# Reading a minibinder interface on transcription factor E

A tryptophan sits on a loop of the target, next to a phenylalanine, at one edge of a site rich in tyrosines and positively charged side chains. The target is the HTH TFE/IIEalpha-type domain of transcription factor E from Methanobrevibacter smithii, and the binder is a three-helix minibinder of 63 residues.

Target sequence: DDPLVKSLLTNVVEDESNLPIVQALIDGVETDEAIAEKTEIKLNIVRKILYKLYDMGLATYKRSKDPETQWFTYSWKFEEQEVI

Starting binder: NPSPREIFTEAVDRLVMSTMLRMAEQAEREAGGKASDKVLDAIYSDENMNRLIPIAERIVAAQ

Computed backbone of the complex, before any changes:
Amino acid sequence: DDPLVKSLLTNVVEDESNLPIVQALIDGVETDEAIAEKTEIKLNIVRKILYKLYDMGLATYKRSKDPETQWFTYSWKFEEQEVI
Amino acid sequence: NPSPREIFTEAVDRLVMSTMLRMAEQAEREAGGKASDKVLDAIYSDENMNRLIPIAERIVAAQ
Repeated sequence: DDPLVKSLLTNVVEDESNLPIVQALIDGVETDEAIAEKTEIKLNIVRKILYKLYDMGLATYKRSKDPETQWFTYSWKFEEQEVI
Repeated sequence: NPSPREIFTEAVDRLVMSTMLRMAEQAEREAGGKASDKVLDAIYSDENMNRLIPIAERIVAAQ
């Protein structure tokens, strides 16, 4: 990783200890709950970081509705670098 | 090209997410530092998010 990119990501995630959230997204972990479980980072932190990443254009999501609860759920993806 | 429905949904979700971020910032300001995990868990809870969605829908639709 480019040191400048790592520095910018660290600012977005607030601390280097939160960088595993980004790695989990890159690895294809799609939900905030699964990310929290895998990284052992608290769910409230994971959600905050995901929302910040989305605001910066570094993460995207797809919304769907759980047919049983009728609550909306979100599948997250890291914004991939495009291959030209 | 995103559809009008996708544009609307994104505007709603962006408003909900920014609102939760602002609620957390206010909670930390009122606490004079870090807010407790209990408070932050409530702000970022599924319950709060799903409560905010229909409210945000009404706000976005009015624009």

All structures and outcomes here come from computational predictions of the interface, not from measurements. Each candidate makes one or two swaps in the incumbent, the best binder so far.

## Helix 1 and the aromatic patch

Is swapping aspartate 13 to valine and methionine 17 to leucine a predicted improvement over the starting design? No, it is a large step backward. In the incumbent, binder Asp13 hydrogen-bonds to target Tyr61 and Tyr74 and forms a salt bridge with Arg63. Binder Met17 lies against the target's aromatic patch: Tyr51, Tyr54, Tyr61, Tyr74 and Trp76. The candidate cannot be placed reliably on the target. Valine cannot make aspartate's polar bonds, which may explain the loss, but either swap could be responsible.

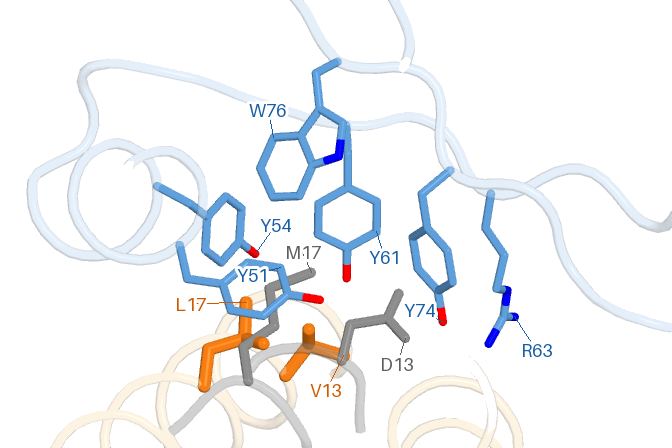
Aspartate 13 to valine and methionine 17 to leucine, with old side chains gray, new ones orange, and target Tyr51, Tyr54, Tyr61, Arg63, Tyr74 and Trp76 blue. Dashes in these pictures mark polar contacts in a single prediction; the text goes by what most predictions agree on, which may be fewer bonds.

Compared with the incumbent, does methionine 17 to phenylalanine improve predicted binding? Yes, it does, and this candidate becomes the incumbent. Phe17 touches the same aromatic patch as methionine did. A broad, rigid ring probably fits among those target rings better than a flexible chain.

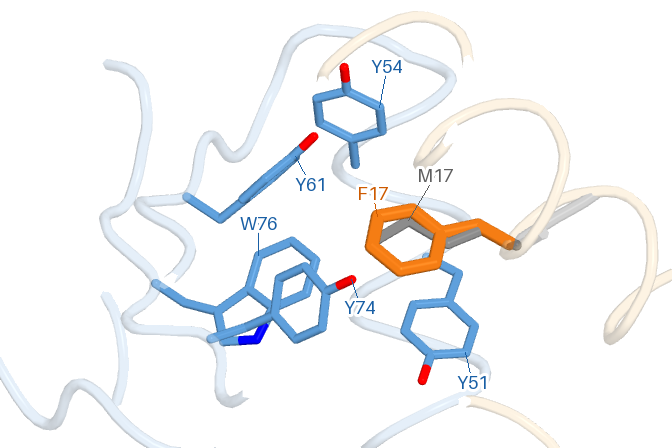
Methionine 17 to phenylalanine, with target Tyr51, Tyr54, Tyr61, Tyr74 and Trp76.

Would methionine 20 to tyrosine be expected to raise or lower binding? Lower it, most likely by a lot, so Met20 stays. One helical turn from Phe17, this methionine rests against target Tyr51. The tyrosine version yields no dependable model of the complex, so it is only an inference that the ring is too bulky here.

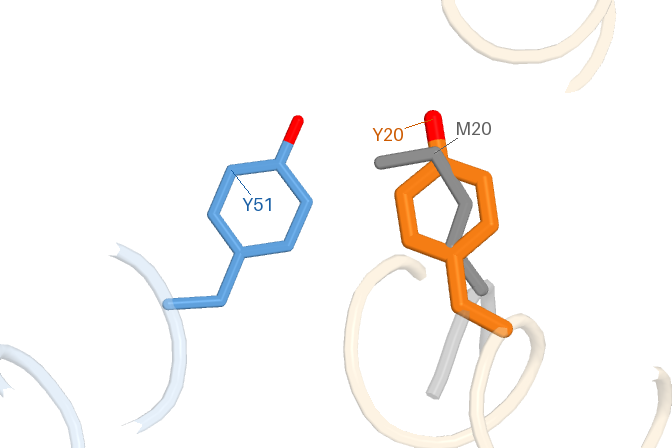
Methionine 20 to tyrosine, with target Tyr51.

## In and around the central contact

Does tyrosine 44 to phenylalanine reduce the binder's predicted affinity? No, it leaves it about as is, and Tyr44 is retained. From helix 2, either ring lies against target Asn44, Arg47, Lys48 and Tyr51, and a backbone hydrogen bond to target Arg47 persists. The hydroxyl therefore seems dispensable. Binder Glu28 gains a salt bridge to target Lys48, and binder Met49 reaches target Tyr51, without net benefit.

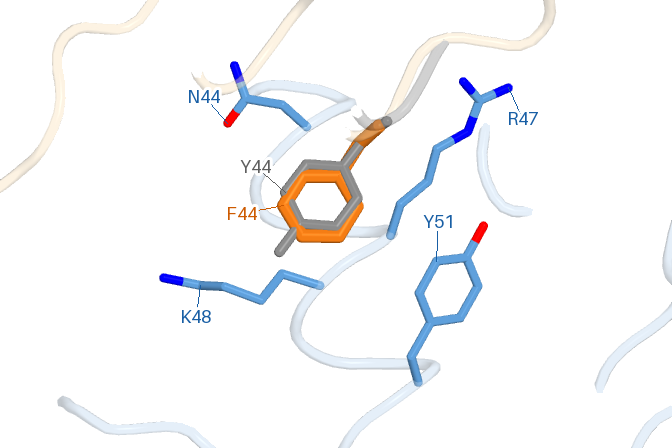
Tyrosine 44 to phenylalanine, with target Asn44, Arg47, Lys48 and Tyr51.

Is arginine 29 to lysine an improvement in modelled binding? No, it is on par, and the incumbent stands. Neither side chain at this helix 1 position has a lasting contact with the target. Some helix 3 contacts with target Trp71, Phe72 and Tyr74 drop away, at no evident cost.

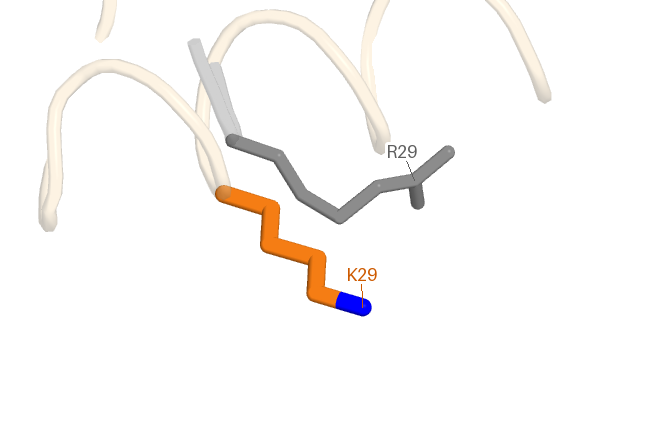
Arginine 29 to lysine, with no target residue near enough to draw.

Does the candidate with leucine 21 to glutamate have better predicted binding than the incumbent? No, it declines sharply. Leu21, on helix 1, nestles against target Lys48, Tyr51 and Lys52, whereas glutamate keeps no stable contact. The lysines might look like partners for an acid, but their long hydrocarbon stems probably offer a greasy surface that suits leucine better.

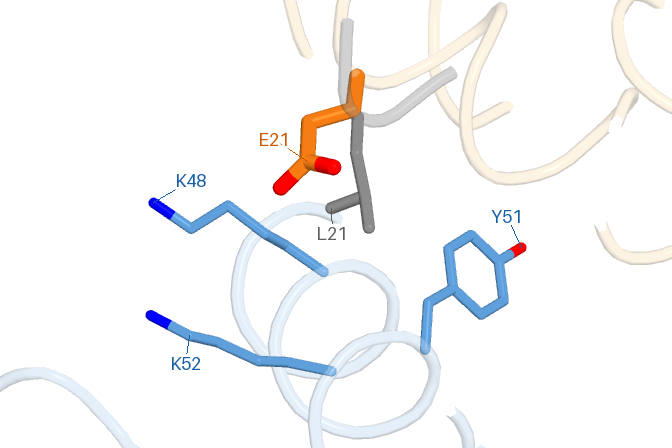
Leucine 21 to glutamate, with target Lys48, Tyr51 and Lys52.

Would phenylalanine 17 to valine, together with asparagine 50 to isoleucine, be expected to raise or lower binding? Lower it, and greatly. Val17 still touches target Tyr51, Tyr54 and Tyr61 but falls short of Tyr74 and Trp76. On helix 3, Ile50 stays against target Trp71 but loses asparagine's hydrogen bond to the backbone of target Phe72. An underfilled aromatic patch is a plausible cause, though the two swaps cannot be separated.

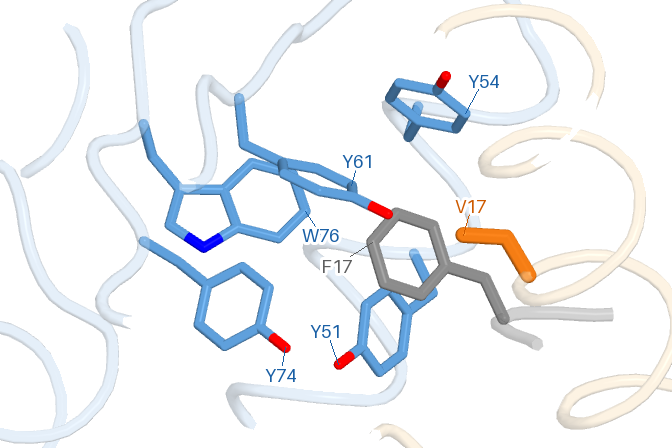
Phenylalanine 17 to valine, with target Tyr51, Tyr54, Tyr61, Tyr74 and Trp76.

Does leucine 21 to tyrosine reduce computed affinity? Yes, by a wide margin, so Leu21 remains. Tyrosine holds on to target Lys48 but loses Tyr51 and Lys52. Since an uncharged ring fails as glutamate does, the position seems to need leucine's compact shape as well as its nonpolar character.

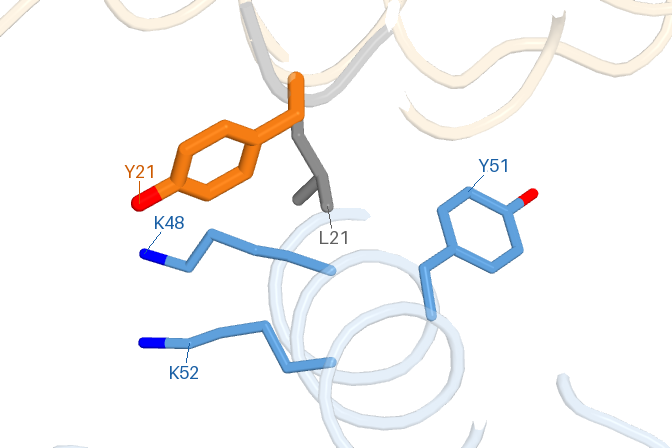
Leucine 21 to tyrosine, with target Lys48, Tyr51 and Lys52.

## The tryptophan loop and the polar rim

Is alanine 35 to valine, with glutamate 47 to arginine, a predicted improvement? Yes, a slight one, and both swaps carry forward. Binder position 35 lies in a loop and makes no sustained target contact in either form. On helix 3, binder Glu47 leans on target Trp71, which the new arginine only grazes. These contacts do not explain the gain.

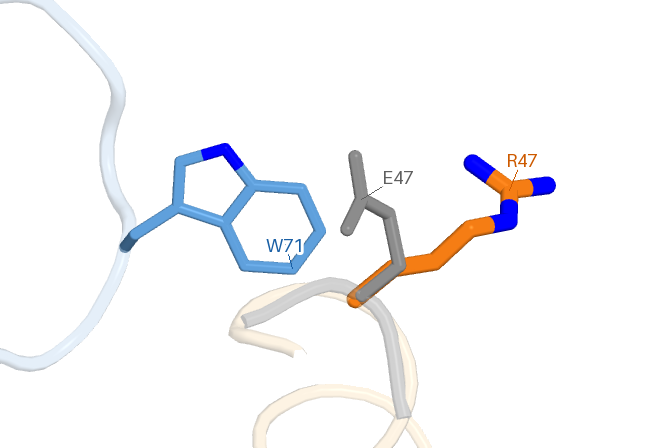
Binder glutamate 47 to arginine, with target Trp71.

Compared with the incumbent, do aspartate 46 to asparagine and asparagine 50 to glutamine improve modelled binding? No, it is on a par, and neither is kept. Binder Asp46 forms a salt bridge with target Arg47 but also sits near the negative charge of target Glu33. Asn46 avoids that repulsion, hydrogen-bonds to the arginine and touches target Trp71. Gln50 stays on Trp71 but loses the bond to the target's Phe72 backbone. Gains and losses may cancel.

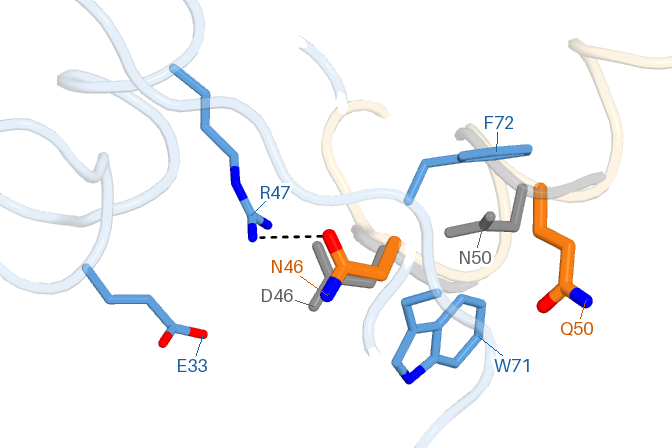
Aspartate 46 to asparagine and asparagine 50 to glutamine, with target Glu33, Arg47, Trp71 and Phe72.

Would glutamate 10 to arginine, with tyrosine 44 to phenylalanine, be expected to raise or lower binding? Lower it slightly, so the incumbent holds. Glu10, on helix 1, hydrogen-bonds to target Tyr54, while Arg10 merely brushes Tyr54 and Tyr61. Binder Arg14 also leaves Tyr54 and pairs with target Asp55. Phe44 keeps the tyrosine's contacts and is neutral alone in an earlier candidate, so position 10 is the likelier cause.

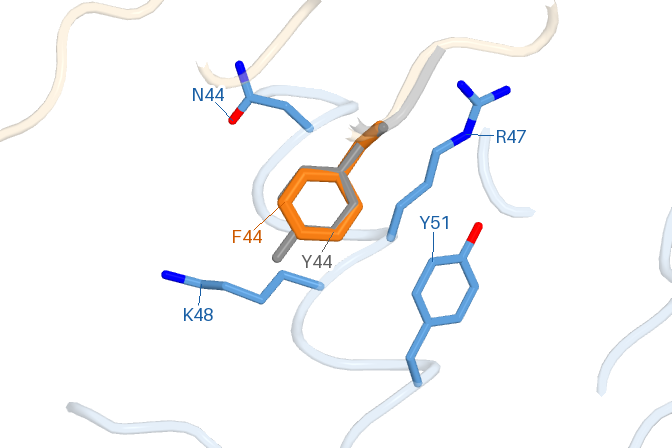
Tyrosine 44 to phenylalanine, beside target Asn44, Arg47, Lys48 and Tyr51.

Do valine 39 to alanine and methionine 49 to arginine reduce predicted affinity? No, they raise it, and both enter the incumbent. Position 39, on helix 2, has no persistent target contact either way. On helix 3, Arg49 preserves methionine's packing against target Tyr74 and adds a hydrogen bond to the backbone of target Phe72, despite approaching the like charge of target Arg47. That bond may account for the gain, although neither swap is tested alone.

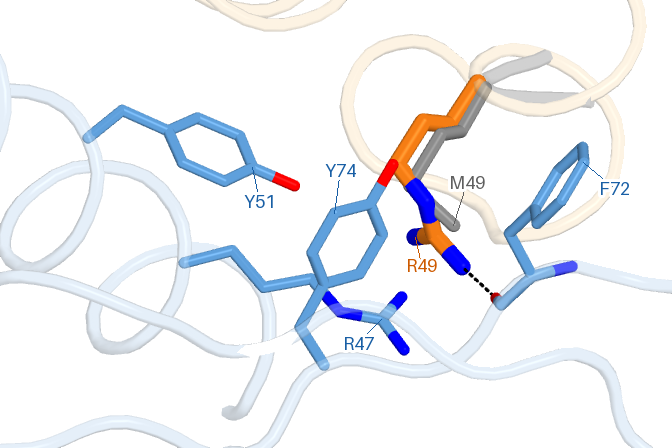
Methionine 49 to arginine, with target Arg47, Tyr51, Phe72 and Tyr74.

Is aspartate 46 to valine, with arginine 49 to methionine, an improvement in computed binding? No, it is a major setback. Val46 still touches target Trp71 but offers target Arg47 no polar partner. Met49 stays on target Tyr74 without bonding to the Phe72 backbone. Removing both polar links probably loosens helix 3, and relief from the repulsion with target Glu33 does not appear to compensate.

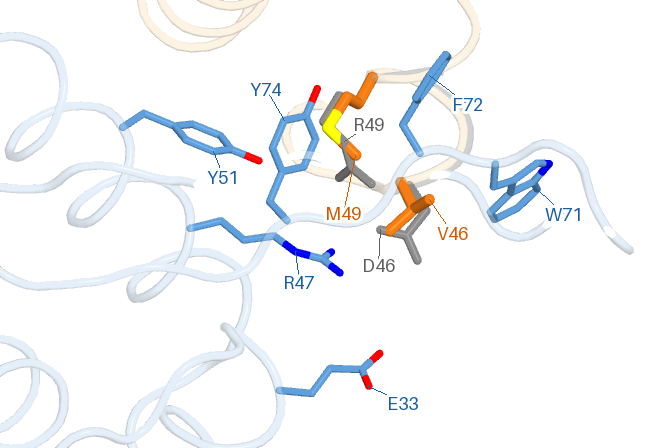
Aspartate 46 to valine and arginine 49 to methionine, with target Glu33, Arg47, Trp71, Phe72 and Tyr74.

## The target's basic helix face

Does the candidate with tyrosine 44 to leucine and arginine 49 to methionine have better predicted binding than the incumbent? No, it falls steeply. Leu44 retains the backbone hydrogen bond to target Arg47 but no longer packs against that residue, and Met49 again lacks the bond to target Phe72. Elsewhere, binder Leu21 slips off target Tyr51 and binder Asn50 off target Trp71. This candidate alone cannot divide the blame.

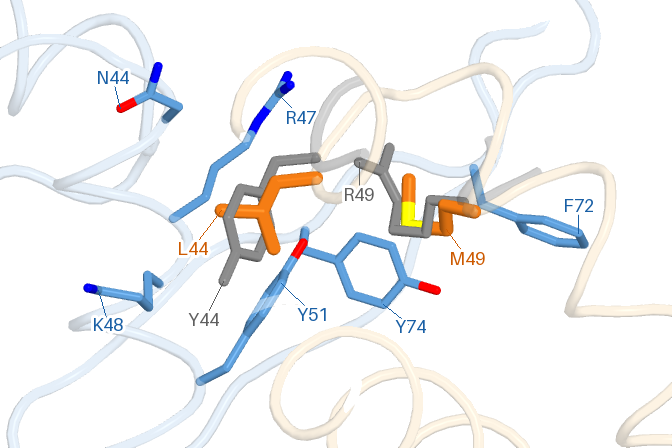
Tyrosine 44 to leucine and arginine 49 to methionine, with target Asn44, Arg47, Lys48, Tyr51, Phe72 and Tyr74.

Would leucine 21 to tyrosine, with the binder's arginine 47 to tryptophan, be expected to raise or lower binding? Lower it substantially. In the incumbent, Leu21 sits against target Lys48, Tyr51 and Lys52, while binder Arg47 hardly reaches target Trp71. The candidate's placement is too uncertain to show new contacts. Tyr21 is very costly alone, so little can be learned about the tryptophan.

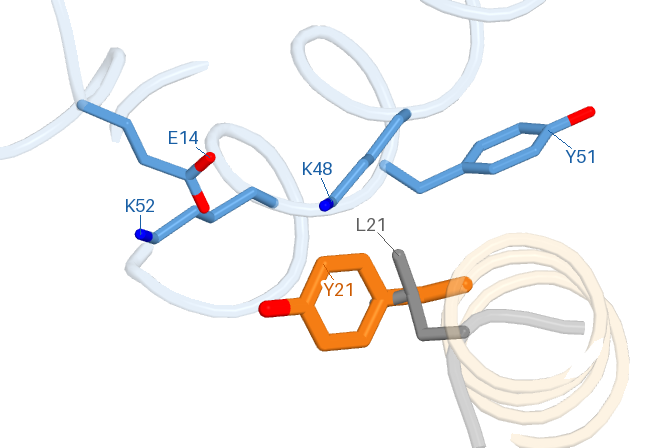
Leucine 21 to tyrosine, with target Glu14, Lys48, Tyr51 and Lys52.

Do leucine 21 to tryptophan and leucine 40 to histidine reduce modelled affinity? Yes, severely, and both leucines stay. No reliable arrangement of the complex emerges. Tryptophan may be too large for leucine's spot beside target Tyr51, in line with the tyrosine results. Histidine could also contribute, since it replaces a helix 2 side chain that rests on target Asn44.

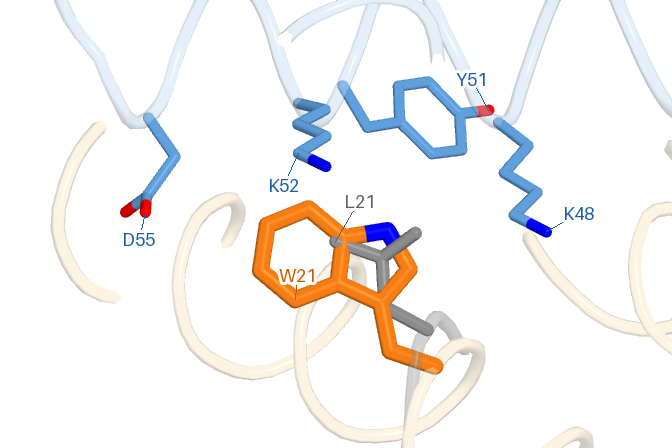
Leucine 21 to tryptophan, with target Lys48, Tyr51, Lys52 and Asp55.

Is tyrosine 44 to leucine, on its own, a predicted improvement? No, it is a large step backward, even with Arg49 in place. Leucine keeps target Asn44, Tyr51 and the backbone hydrogen bond, but loses the packing against target Arg47 and Lys48. Because phenylalanine is tolerated here, the key feature is probably a flat ring that can lie along those long, positive side chains.

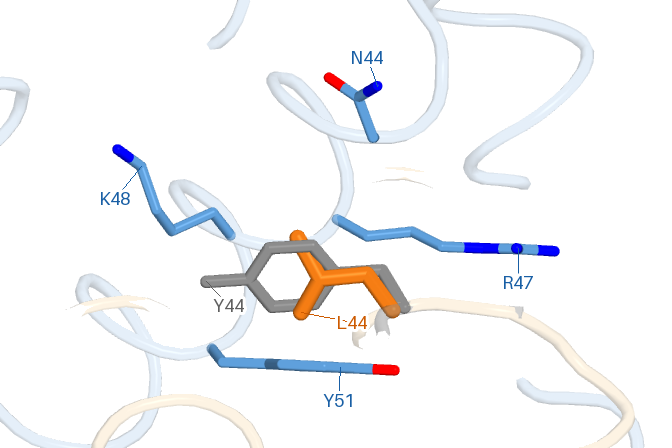
Tyrosine 44 to leucine, with target Asn44, Arg47, Lys48 and Tyr51.

Compared with the incumbent, do arginine 14 to tyrosine and aspartate 46 to lysine improve predicted binding? No, it declines, and neither is kept. Tyr14 still lies against target Tyr54 but hydrogen-bonds to target Asp55 instead. Lys46 stays on target Trp71 and reverses aspartate's charge relationships, pairing with target Glu33 while facing the like charge of target Arg47. The arginine may be the more valuable partner, but the swap at 14 could also explain the decline.

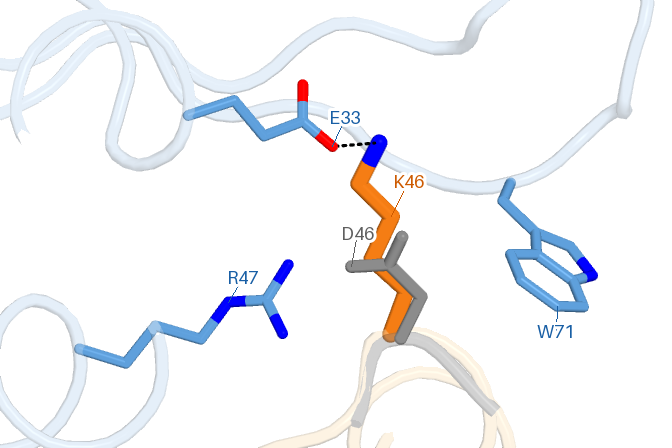
Aspartate 46 to lysine, with target Glu33, Arg47 and Trp71.

## The whole interface

The best design carries methionine 17 to phenylalanine, alanine 35 to valine, valine 39 to alanine, glutamate 47 to arginine and methionine 49 to arginine. Its interface is confidently modelled, and its predicted binding is far better than that of the starting design.

Final binder: NPSPREIFTEAVDRLVFSTMLRMAEQAEREAGGKVSDKALDAIYSDRNRNRLIPIAERIVAAQ

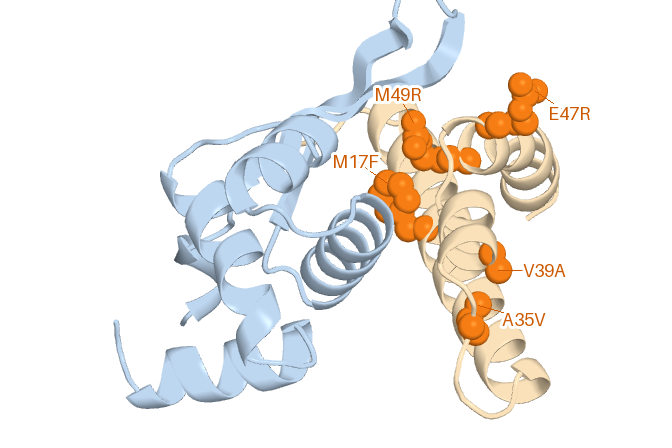
The final complex, with the target pale blue, the binder pale orange and side chains that differ from the start as orange spheres.

At the center, the predictions favor nonpolar side chains of particular shapes: phenylalanine at binder position 17 for the aromatic patch, methionine at 20 and leucine at 21 beside target Tyr51, and tyrosine or phenylalanine at 44 along target Arg47 and Lys48.

Around that center they favor polar partners, though this evidence comes from paired swaps. Binder Glu10 and Asp13 bond to target tyrosines, aspartate or perhaps asparagine at 46 engages target Arg47, and arginine at 49 reaches the backbone of target Phe72.

The predictions argue most directly against tyrosine at binder position 20, glutamate or a large ring at 21, and leucine at 44. With less certainty, they also disfavor valine or leucine at 17, valine at 13, and valine or lysine at 46.